# Redesigning an antibody against a cyanobacterial DUF29 protein

The target was a DUF29 domain-containing protein from Cyanophyceae: MEELLILKELLHEGKVSEALELVEELEEMSKSDKLNKIFSYGIIVLLHLIKRAAEKRSTKSWETSIFNSVKQIQRTNQRPKGKGYYLQEDELLETLEDAYESALRKAALEAFEGGYTADELCNLVNQDAVIREAMDLILGREN

The starting antibody Fv, with heavy and light chains each numbered sequentially: VH: QVQLLESGAELARPGASVKLSCKASGYTSTGPISQWVRQRPGQGLEWIGAIHINFGATRYSQKFKGKATLTADTSSSTASMQLSSLASEDSAVYYCARERALWFYWGQGTSVTVSS VL: DIQMTQSPSSLSASLGGKVTITCKANQDISKLIAWYQHKPGKGPRLLIYYASTLLSGISSRFSGSGSGRDYSFSISNLEPEDAATYYCLQGYTQLFTFGGGTKLEIK

The predicted pose of the binder on its target:
Amino acid sequence: MEELLILKELLHEGKVSEALELVEELEEMSKSDKLNKIFSYGIIVLLHLIKRAAEKRSTKSWETSIFNSVKQIQRTNQRPKGKGYYLQEDELLETLEDAYESALRKAALEAFEGGYTADELCNLVNQDAVIREAMDLILGREN
Amino acid sequence: QVQLLESGAELARPGASVKLSCKASGYTSTGPISQWVRQRPGQGLEWIGAIHINFGATRYSQKFKGKATLTADTSSSTASMQLSSLASEDSAVYYCARERALWFYWGQGTSVTVSS
Amino acid sequence: DIQMTQSPSSLSASLGGKVTITCKANQDISKLIAWYQHKPGKGPRLLIYYASTLLSGISSRFSGSGSGRDYSFSISNLEPEDAATYYCLQGYTQLFTFGGGTKLEIK
């Protein structure tokens, strides 16, 4: 990784301030990678919750996809050695809100054998209820 | 963080129309649902309607159908509400908001005054 | 449309006291209800969502409870800054509805 070689060189040259700036950049890149993973799994969770709400049914396949994707989000969000979470609750919510449009577009292709546009599905499914259910699953909150 | 830039105060005559705008900026400006609420003097908050900026899907309170028309410009992340056939009861503060799972991120409000 | 009956319409209470405000829906709203504080000249501020979940950064003096059609919101250890109008908002449908509001005065 070129950045680690640069970091070593800065430390060898005694450029501590520049080395610290590079460390901050690397930490931000690592958080960004976690966010992107959570976003991608979030699309899968939301997709199936949207289909379930719209079609008023579920399948073992959909429930498995939800469960597995929720677990991946939880694992991705947990810092090592019990040091908390990469995304706090409000950041997680923001990530799911950003993922919702993608999930809705995918659901429109799949729900009712593609019988609805995303616009029509948007009005059929309560976005706030779907996102709340996803948040509850990820945070381990049951109602 | 989201910043909501609202159009300025409006003074209108009965029967006229006004158009209020609300532009979202910042990292989460892609949150797509613009919500609209009013408060008449001495009254509570009333939900008017919502528009999905990217899909153009609209929902209106039954009270405001025919009174309010919501439009959106995806390229500028701007939602607008036109109030038509203004009457004195339409004098109010109008809020735009961005929804996050029942979390309305609110503007400061835009005053509309209808005087005869 | 879902109707939210909020009561009382006004309250007066002493510093350090406790108040309770209720909202009753005309149908089951499955805890999809939020509570807002509104002060003149400012946009409303979210306090509680999902009936009982306190928003991060909001004082634990605020609490919410309820299920089905019946929901409650309470403020304990009242402070002068709590003087405001409080609203419930149902989000069970995409046709949102506010309660009528409760004006709280601190005497």
């Amino acid at each position: 990784m070129e950045e680690l070689l640069i970091l070593k060189e800065l430390l060898h040259e005694g450029k501590v301030s520049e080395a610290l700036e590079l460390v901050e950049e690397l930490e931000e890149m690592s958080k960004s990678d976690k966010l992107n993973k959570i976003f991608s799994y979030g699309i899968i969770v939301l997709l199936h919750l949207i289909k379930r709400a719209a079609e008023k049914r579920s399948t073992k396949s959909w429930e498995t996809s939800i469960f597995n994707s929720v677990k991946q989000i939880q694992r991705t969000n947990q810092r090592p050695k019990g040091k908390g979470y990469y995304l706090q609750e409000d950041e997680l919510l923001e990530t799911l809100e950003d993922a919702y449009e993608s999930a809705l577009r995918k659901a429109a292709l799949e729900a009712f054998e593609g019988g609805y546009t995303a616009d029509e599905l948007c009005n059929l499914v309560n976005q706030d209820a779907v996102i709340r259910e996803a948040m509850d699953l990820i945070l381990g909150r049951e109602n | 963080q989201v910043q909501l830039l609202e159009s300025g105060a409006e003074l209108a005559r009965p029967g006229a129309s006004v158009k209020l705008s609300c532009k979202a900026s910042g990292y989460t400006s892609t949150g797509p649902i613009s919500q609209w609420v009013r408060q008449r003097p001495g009254q509570g908050l009333e939900w008017i309607g919502a528009i999905h900026i990217n899909f153009g899907a609209t929902r209106y309170s039954q009270k405001f159908k025919g009174k309010a028309t919501l439009t959106a410009d995806t390229s500028s992340s701007t939602a607008s509400m036109q109030l038509s056939s203004l009457a004195s009861e339409d004098s109010a503060v109008y809020y735009c908001a961005r929804e996050r799972a029942l979390w309305f991120y609110w503007g400061q409000g835009t005053s509309v005054t209808v005087s005869s | 449309d879902i109707q939210m009956t909020q009561s009382p319409s006004s309250l007066s209470a002493s510093l350090g006291g406790k108040v309770t405000i209720t909202c009753k829906a005309n149908q089951d709203i499955s805890k999809l209800i939020a509570w807002y504080q509104h002060k003149p000249g400012k946009g409303p501020r979210l306090l509680i969502y999902y009936a009982s979940t306190l928003l991060s950064g909001i004082s634990s003096r605020f609490s919410g409870s309820g299920s089905g059609r019946d929901y409650s919101f309470s403020i304990s250890n009242l402070e002068p800054e709590d003087a405001a109008t409080y609203y419930c908002l149902q989000g069970y449908t995409q046709l949102f509805t506010f309660g009528g509001g409760t004006k709280l005065e601190i005497k």

All structures and binding effects described here are computed estimates, and it would take experiments to confirm them.

Mutant 1. Heavy A57->P + light Y50->V made the antibody much less likely to bind, by the model. Light Y50, in CDR-L2, had rested against target R132, while heavy A57, in CDR-H2, only grazed target D119, C122 and N123. The mutant could not be placed reliably on the target, so its new contacts were unknown. Valine offers arginine less surface than an aromatic ring does, and proline restricts the backbone, so either replacement could have been responsible. The starting design remained the current lead.

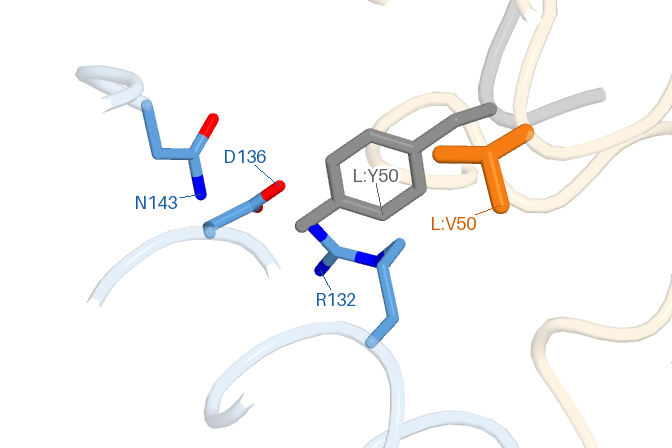
Light Y50->V near target R132, D136 and N143, with the old side chain in gray, the new one in orange and target residues in blue. Dashes in these pictures mark polar contacts in a single prediction; some don't hold up in repeat predictions, and the text doesn't count them.

Mutant 2. With heavy A57->Y + heavy E99->N, the model judged binding less likely. Heavy E99, in CDR-H3, had sat close to target D128, an uneasy pairing of negative charges that asparagine would remove. Tyrosine, however, put a large ring where alanine had just reached the target, and may have crowded that spot. No dependable bound structure emerged to test this idea, and neither replacement was kept.

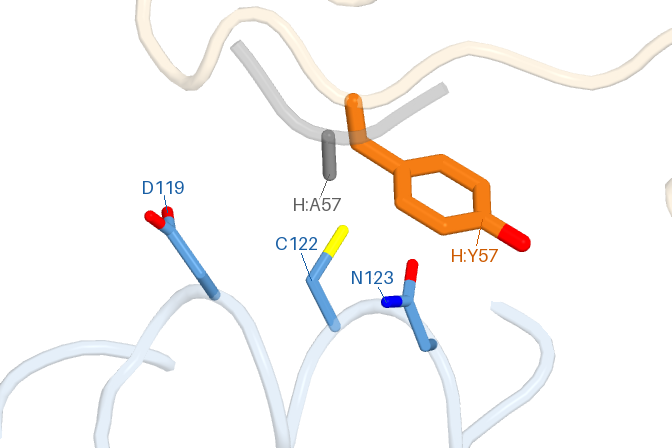
Heavy A57->Y beside target D119, C122 and N123.

Mutant 3. Heavy E99->S + heavy F104->S left the design far less likely to bind in the model. Serine at heavy 99 also removed the charge near target D128, while heavy F104, in the same loop, had made no consistent contact with the target. The binding arrangement was again too uncertain to explain the result. Removing the like charge was evidently no guarantee of improvement, and the current lead stood.

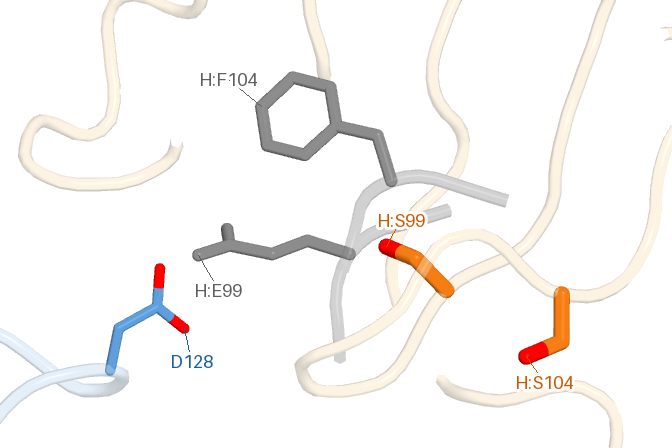
Heavy E99->S + heavy F104->S, shown with target D128.

Mutant 4. For heavy F55->L + light F96->Y, the prediction was a design much more likely to bind. In CDR-H2, heavy F55 had spread across target E101, L104, R105, A118, D119 and C122. The smaller leucine kept only A118, D119 and C122, while heavy H52 settled against target E101 and heavy A57 against target D119. In CDR-L3, light F96 had only brushed target D128, and tyrosine's hydroxyl now formed a hydrogen bond with it. A closer fit of CDR-H2, the new bond or both could account for the gain. This mutant became the current lead.

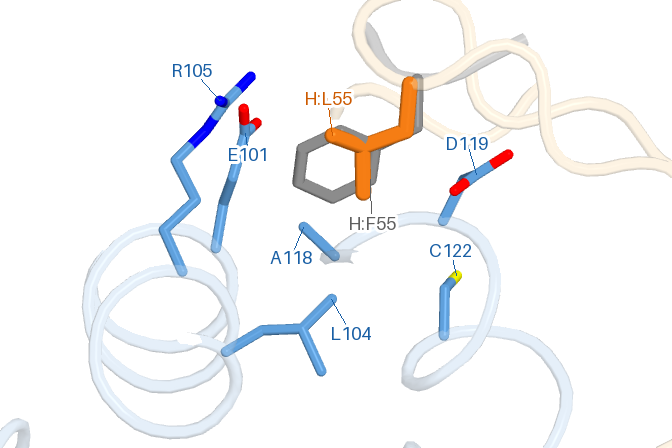
Heavy F55->L among target E101, L104, R105, A118, D119 and C122.

Mutant 5. Heavy A101->I + light Y49->H + light Y50->G was predicted to be less likely to bind than the current lead. Isoleucine at heavy 101, in CDR-H3, leaned on target L93 but lacked alanine's backbone hydrogen bond to target E97. The framework residue light Y49 had hydrogen-bonded to target D90 and lain against L93, and histidine maintained neither contact. Glycine at light 50 hardly reached target R132. Heavy H52 also lost its contact with target E101, and light S30 its backbone bond to target R132. The added hydrophobic contact apparently could not offset these losses, and the mutant was dropped.

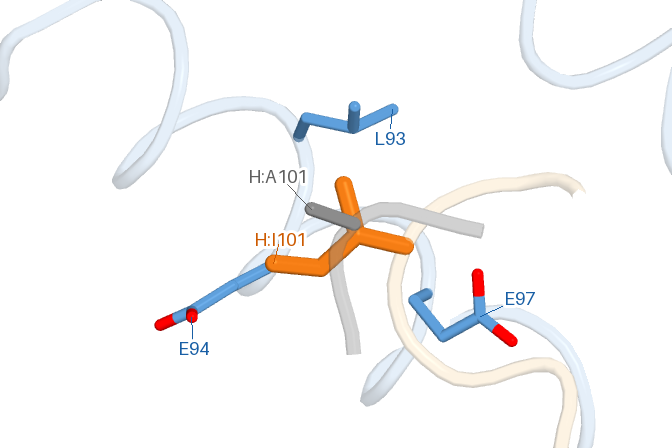
Heavy A101->I near target L93, E94 and E97.

Mutant 6. By the model, light G91->I + light Y96->F made binding more likely. In CDR-L3, isoleucine gave up glycine's backbone hydrogen bond to target N126 but laid a side chain against target D128. Restoring phenylalanine at light 96 removed the hydrogen bond to D128, so that bond was dispensable in this setting. Filling the space beside the aspartate may have been worth more, although the replacements were not tested separately. The current lead now differed from the start by heavy F55->L + light G91->I.

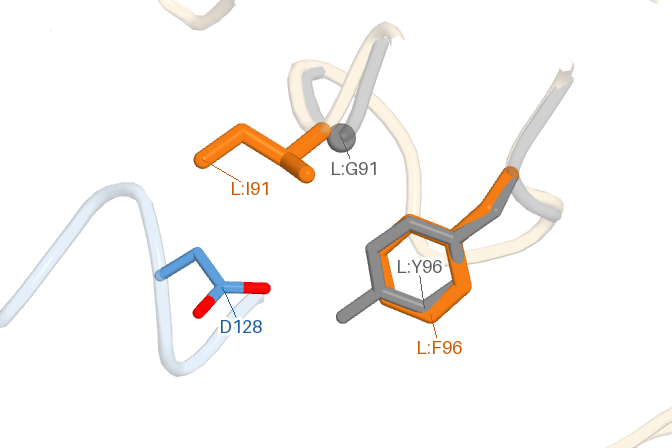
Light G91->I + light Y96->F beside target D128.

Mutant 7. Heavy T30->S + heavy E99->Q came out less likely to bind, according to the model. Heavy 30, in CDR-H1, had no lasting target contact as either residue. Glutamine relieved the like-charge pairing with target E97 and D128 but found no partner of its own. Around it, heavy A101 gained contact with target L93 and E97, and heavy W103 with target D90. Meanwhile, heavy H52 left target C122, heavy R59 lost its hydrogen bond to target N123, and heavy L102 lost its backbone bond to target E97. These losses may have outweighed the relief, and the current lead was retained.

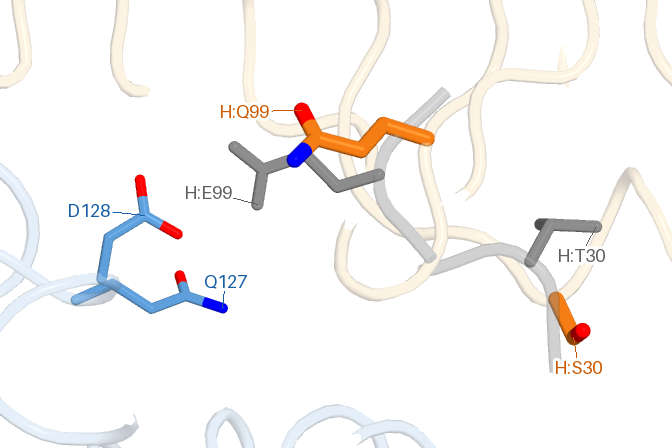
Heavy E99->Q + heavy T30->S, shown with target Q127 and D128.

Mutant 8. After heavy Y27->H + heavy N54->S + light Y50->V, the modelled antibody was far less likely to bind. Heavy 27, in CDR-H1, stayed clear of the target. Serine at heavy 54, in CDR-H2, preserved the hydrogen bond to target E101 but not asparagine's packing against it. Valine at light 50 still met target R132 but no longer reached M135. Light Y49 gained a hydrogen bond to target D128 and light I91 a backbone bond to target N126, while light S56 lost its backbone bond to target D90. The mutant was discarded. Every mutant lacking light Y50 had fared poorly, suggesting that its broad ring mattered, though each carried other replacements.

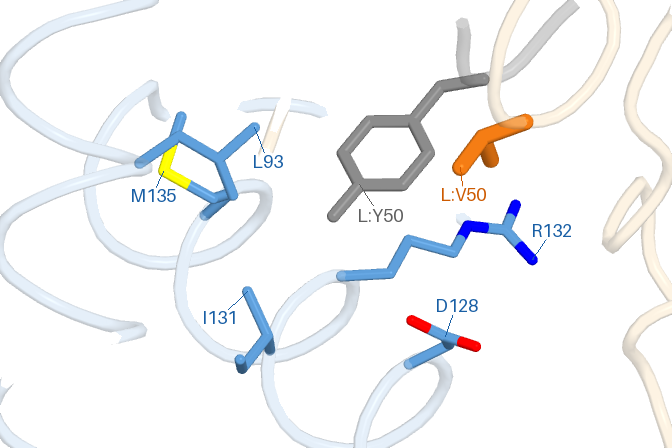
Light Y50->V with target L93, D128, I131, R132 and M135.

Mutant 9. The model rated heavy T30->S + light I91->G less likely to bind. Heavy S30 only skimmed target D98. Glycine at light 91 recovered the backbone hydrogen bond to target N126 but gave up the packing against D128, and heavy L102 lost its backbone bond to target E97. Together with mutant 6, this suggested that isoleucine suited light 91 better than glycine, although heavy T30->S could have contributed. The current lead kept its isoleucine.

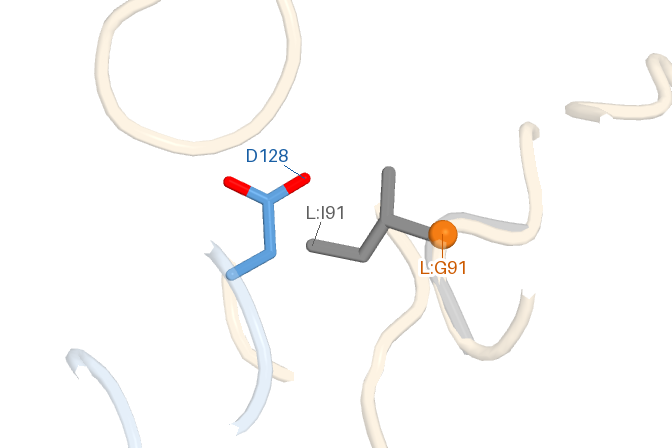
Light I91->G next to target D128.

Mutant 10. Heavy T30->S + heavy E99->Q + heavy F104->G yielded a design more likely to bind, by the model. Heavy Q99 now hydrogen-bonded to target D128, replacing a repulsion with an attraction, and heavy A101 gained contact with target E94. Neither heavy 30 nor heavy 104 engaged the target. This mutant differed from mutant 7 only by heavy F104->G, so that replacement made the difference in this background. Glycine may have let CDR-H3 adjust and bring the glutamine into position. Loss of the ring was probably not the whole story, since mutant 3, with serine at heavy 99 and 104, had done badly. All three replacements entered the current lead.

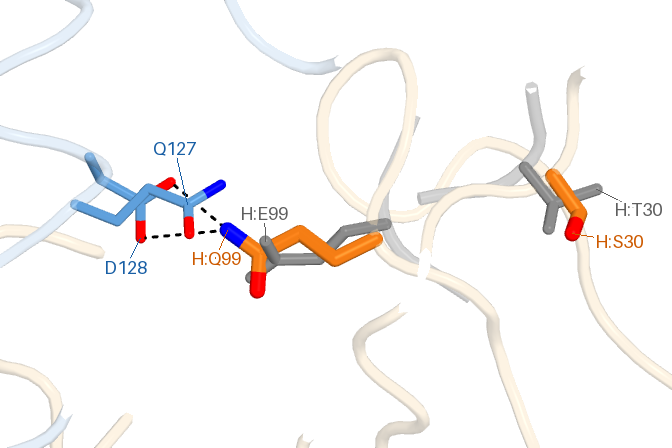
Heavy E99->Q + heavy T30->S in the vicinity of target Q127 and D128.

Mutant 11. With heavy T58->Y + light L32->Q, the design was predicted to be about as likely to bind as before. Heavy 58, in CDR-H2, only grazed target N123 with either side chain. In CDR-L1, light L32 had rested on target A129 and R132. Glutamine stayed against R132 and hydrogen-bonded to it and to the target D128 backbone. Light Q94 traded its bond to the target V125 backbone for bonds to N126 and D128, while heavy R59 lost its bond to target N123 and light I91 its packing against target D128. Gains and losses seemed to cancel, and the current lead stayed.

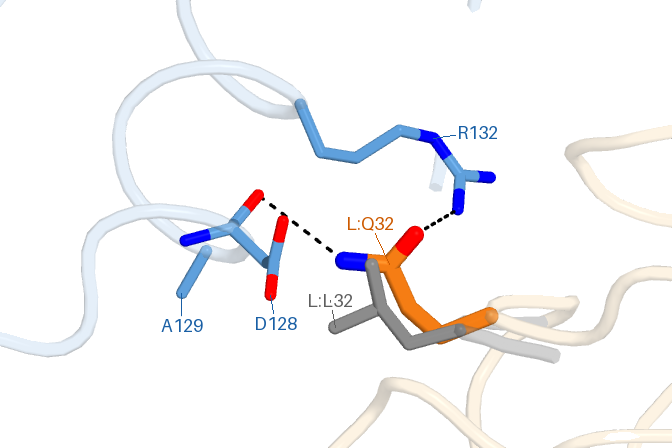
Light L32->Q beside target D128, A129 and R132.

Mutant 12. Heavy T58->Y + heavy R100->M left the modelled likelihood of binding essentially unchanged. Heavy Y58 again scarcely reached target N123. In CDR-H3, heavy R100 had lain against target E94 and formed salt bridges with E94 and D98, and methionine kept only the packing. Arginine's long hydrocarbon stem may therefore have been more useful than its charge, as exposed salt bridges often add little in water. The replacements were not adopted.

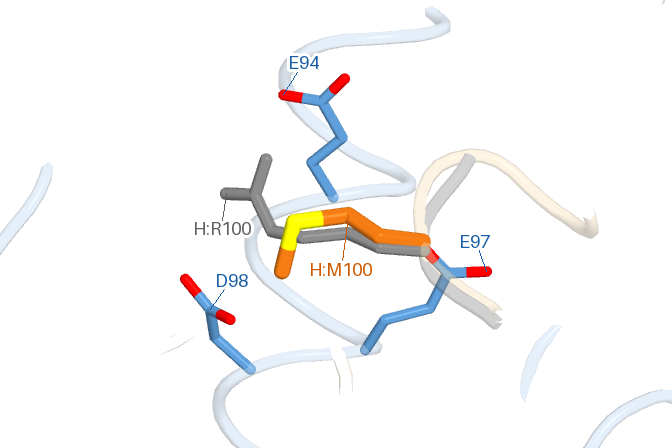
Heavy R100->M near target E94, E97 and D98.

Mutant 13. In the model, heavy P32->A + light T53->I + light F96->R was neither more nor less likely to bind to any clear degree. Heavy 32, in CDR-H1, remained at the fringe of target E101. Isoleucine at light 53, in CDR-L2, lost threonine's hydrogen bond and close contact with target E89, while arginine at light 96 formed a salt bridge with target D128. Light I91 gained a backbone bond to target N126, and light Q94 lost its bond to the target V125 backbone. The new charge pair may simply have paid for the losses, and the current lead was unchanged.

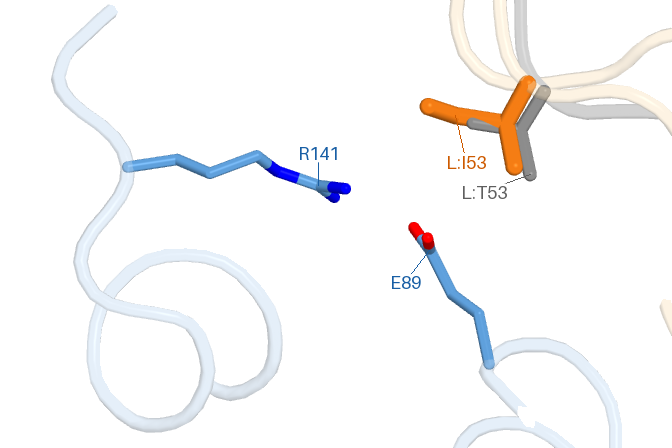
Light T53->I near target E89 and R141.

Mutant 14. Light L32->R + light S56->T made the antibody less likely to bind, as modelled. Arginine at light 32 still lay against target R132, but this brought positive charges together, and the contact with target A129 disappeared. Light S30 lost its backbone bond to target R132, and light I91 its packing against target D128. In CDR-L2, threonine at light 56 kept serine's bonds to target D90 and added one to Q88. Repulsion at light 32 seemed the likelier cause, since neutral glutamine had been tolerated there. The mutant was set aside.

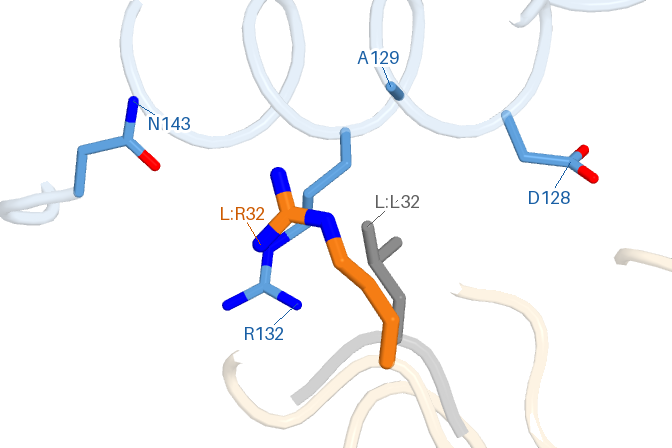
Light L32->R with target D128, A129, R132 and N143.

The best design was mutant 10, carrying heavy T30->S + heavy F55->L + heavy E99->Q + heavy F104->G + light G91->I. The model placed it confidently on the target and found it far more likely to bind than the starting antibody.

Its sequences were: VH: QVQLLESGAELARPGASVKLSCKASGYTSSGPISQWVRQRPGQGLEWIGAIHINLGATRYSQKFKGKATLTADTSSSTASMQLSSLASEDSAVYYCARQRALWGYWGQGTSVTVSS VL: DIQMTQSPSSLSASLGGKVTITCKANQDISKLIAWYQHKPGKGPRLLIYYASTLLSGISSRFSGSGSGRDYSFSISNLEPEDAATYYCLQIYTQLFTFGGGTKLEIK

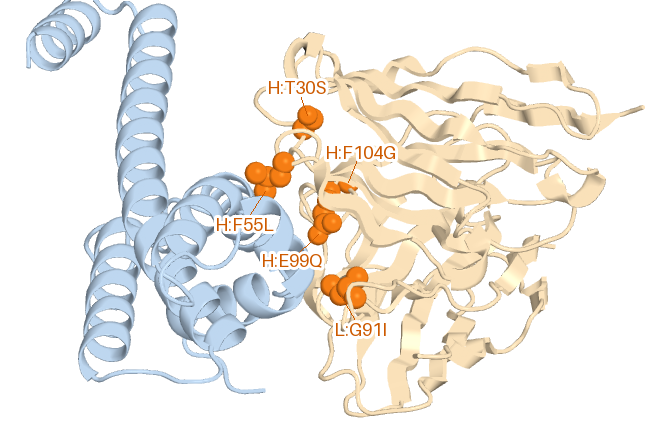
The whole final complex, with the target in pale blue, the antibody in pale orange and side chains that differ from the start as orange spheres.

For this largely helical, acidic site, the predictions favored close packing supported by neutral hydrogen-bonding groups. Target D128 was best served by isoleucine at light 91 and glutamine at heavy 99, the latter helping only when accompanied by glycine at heavy 104. Around target A118, D119 and C122, the preferred designs had a compact leucine at heavy 55 and alanine at heavy 57, with heavy N54 bonding to target E101 and heavy R59 to target N123. Target R132 and M135 appeared to want an aromatic ring at light 50, with an uncharged neighbor at light 32. Light Y49, T53 and S56 supplied hydrogen bonds to target E89 and D90, and the backbone of heavy A101 and L102 held target E97. At heavy 100, a long side chain against target E94 seemed sufficient, charged or not.

The predictions argued against a positive charge facing target R132, against shrinking the light-chain tyrosines at 49 and 50 or the isoleucine at 91, and against proline or tyrosine at heavy 57, though all of this evidence came from combined replacements. They favored new hydrogen bonds and salt bridges only where the surrounding contacts held.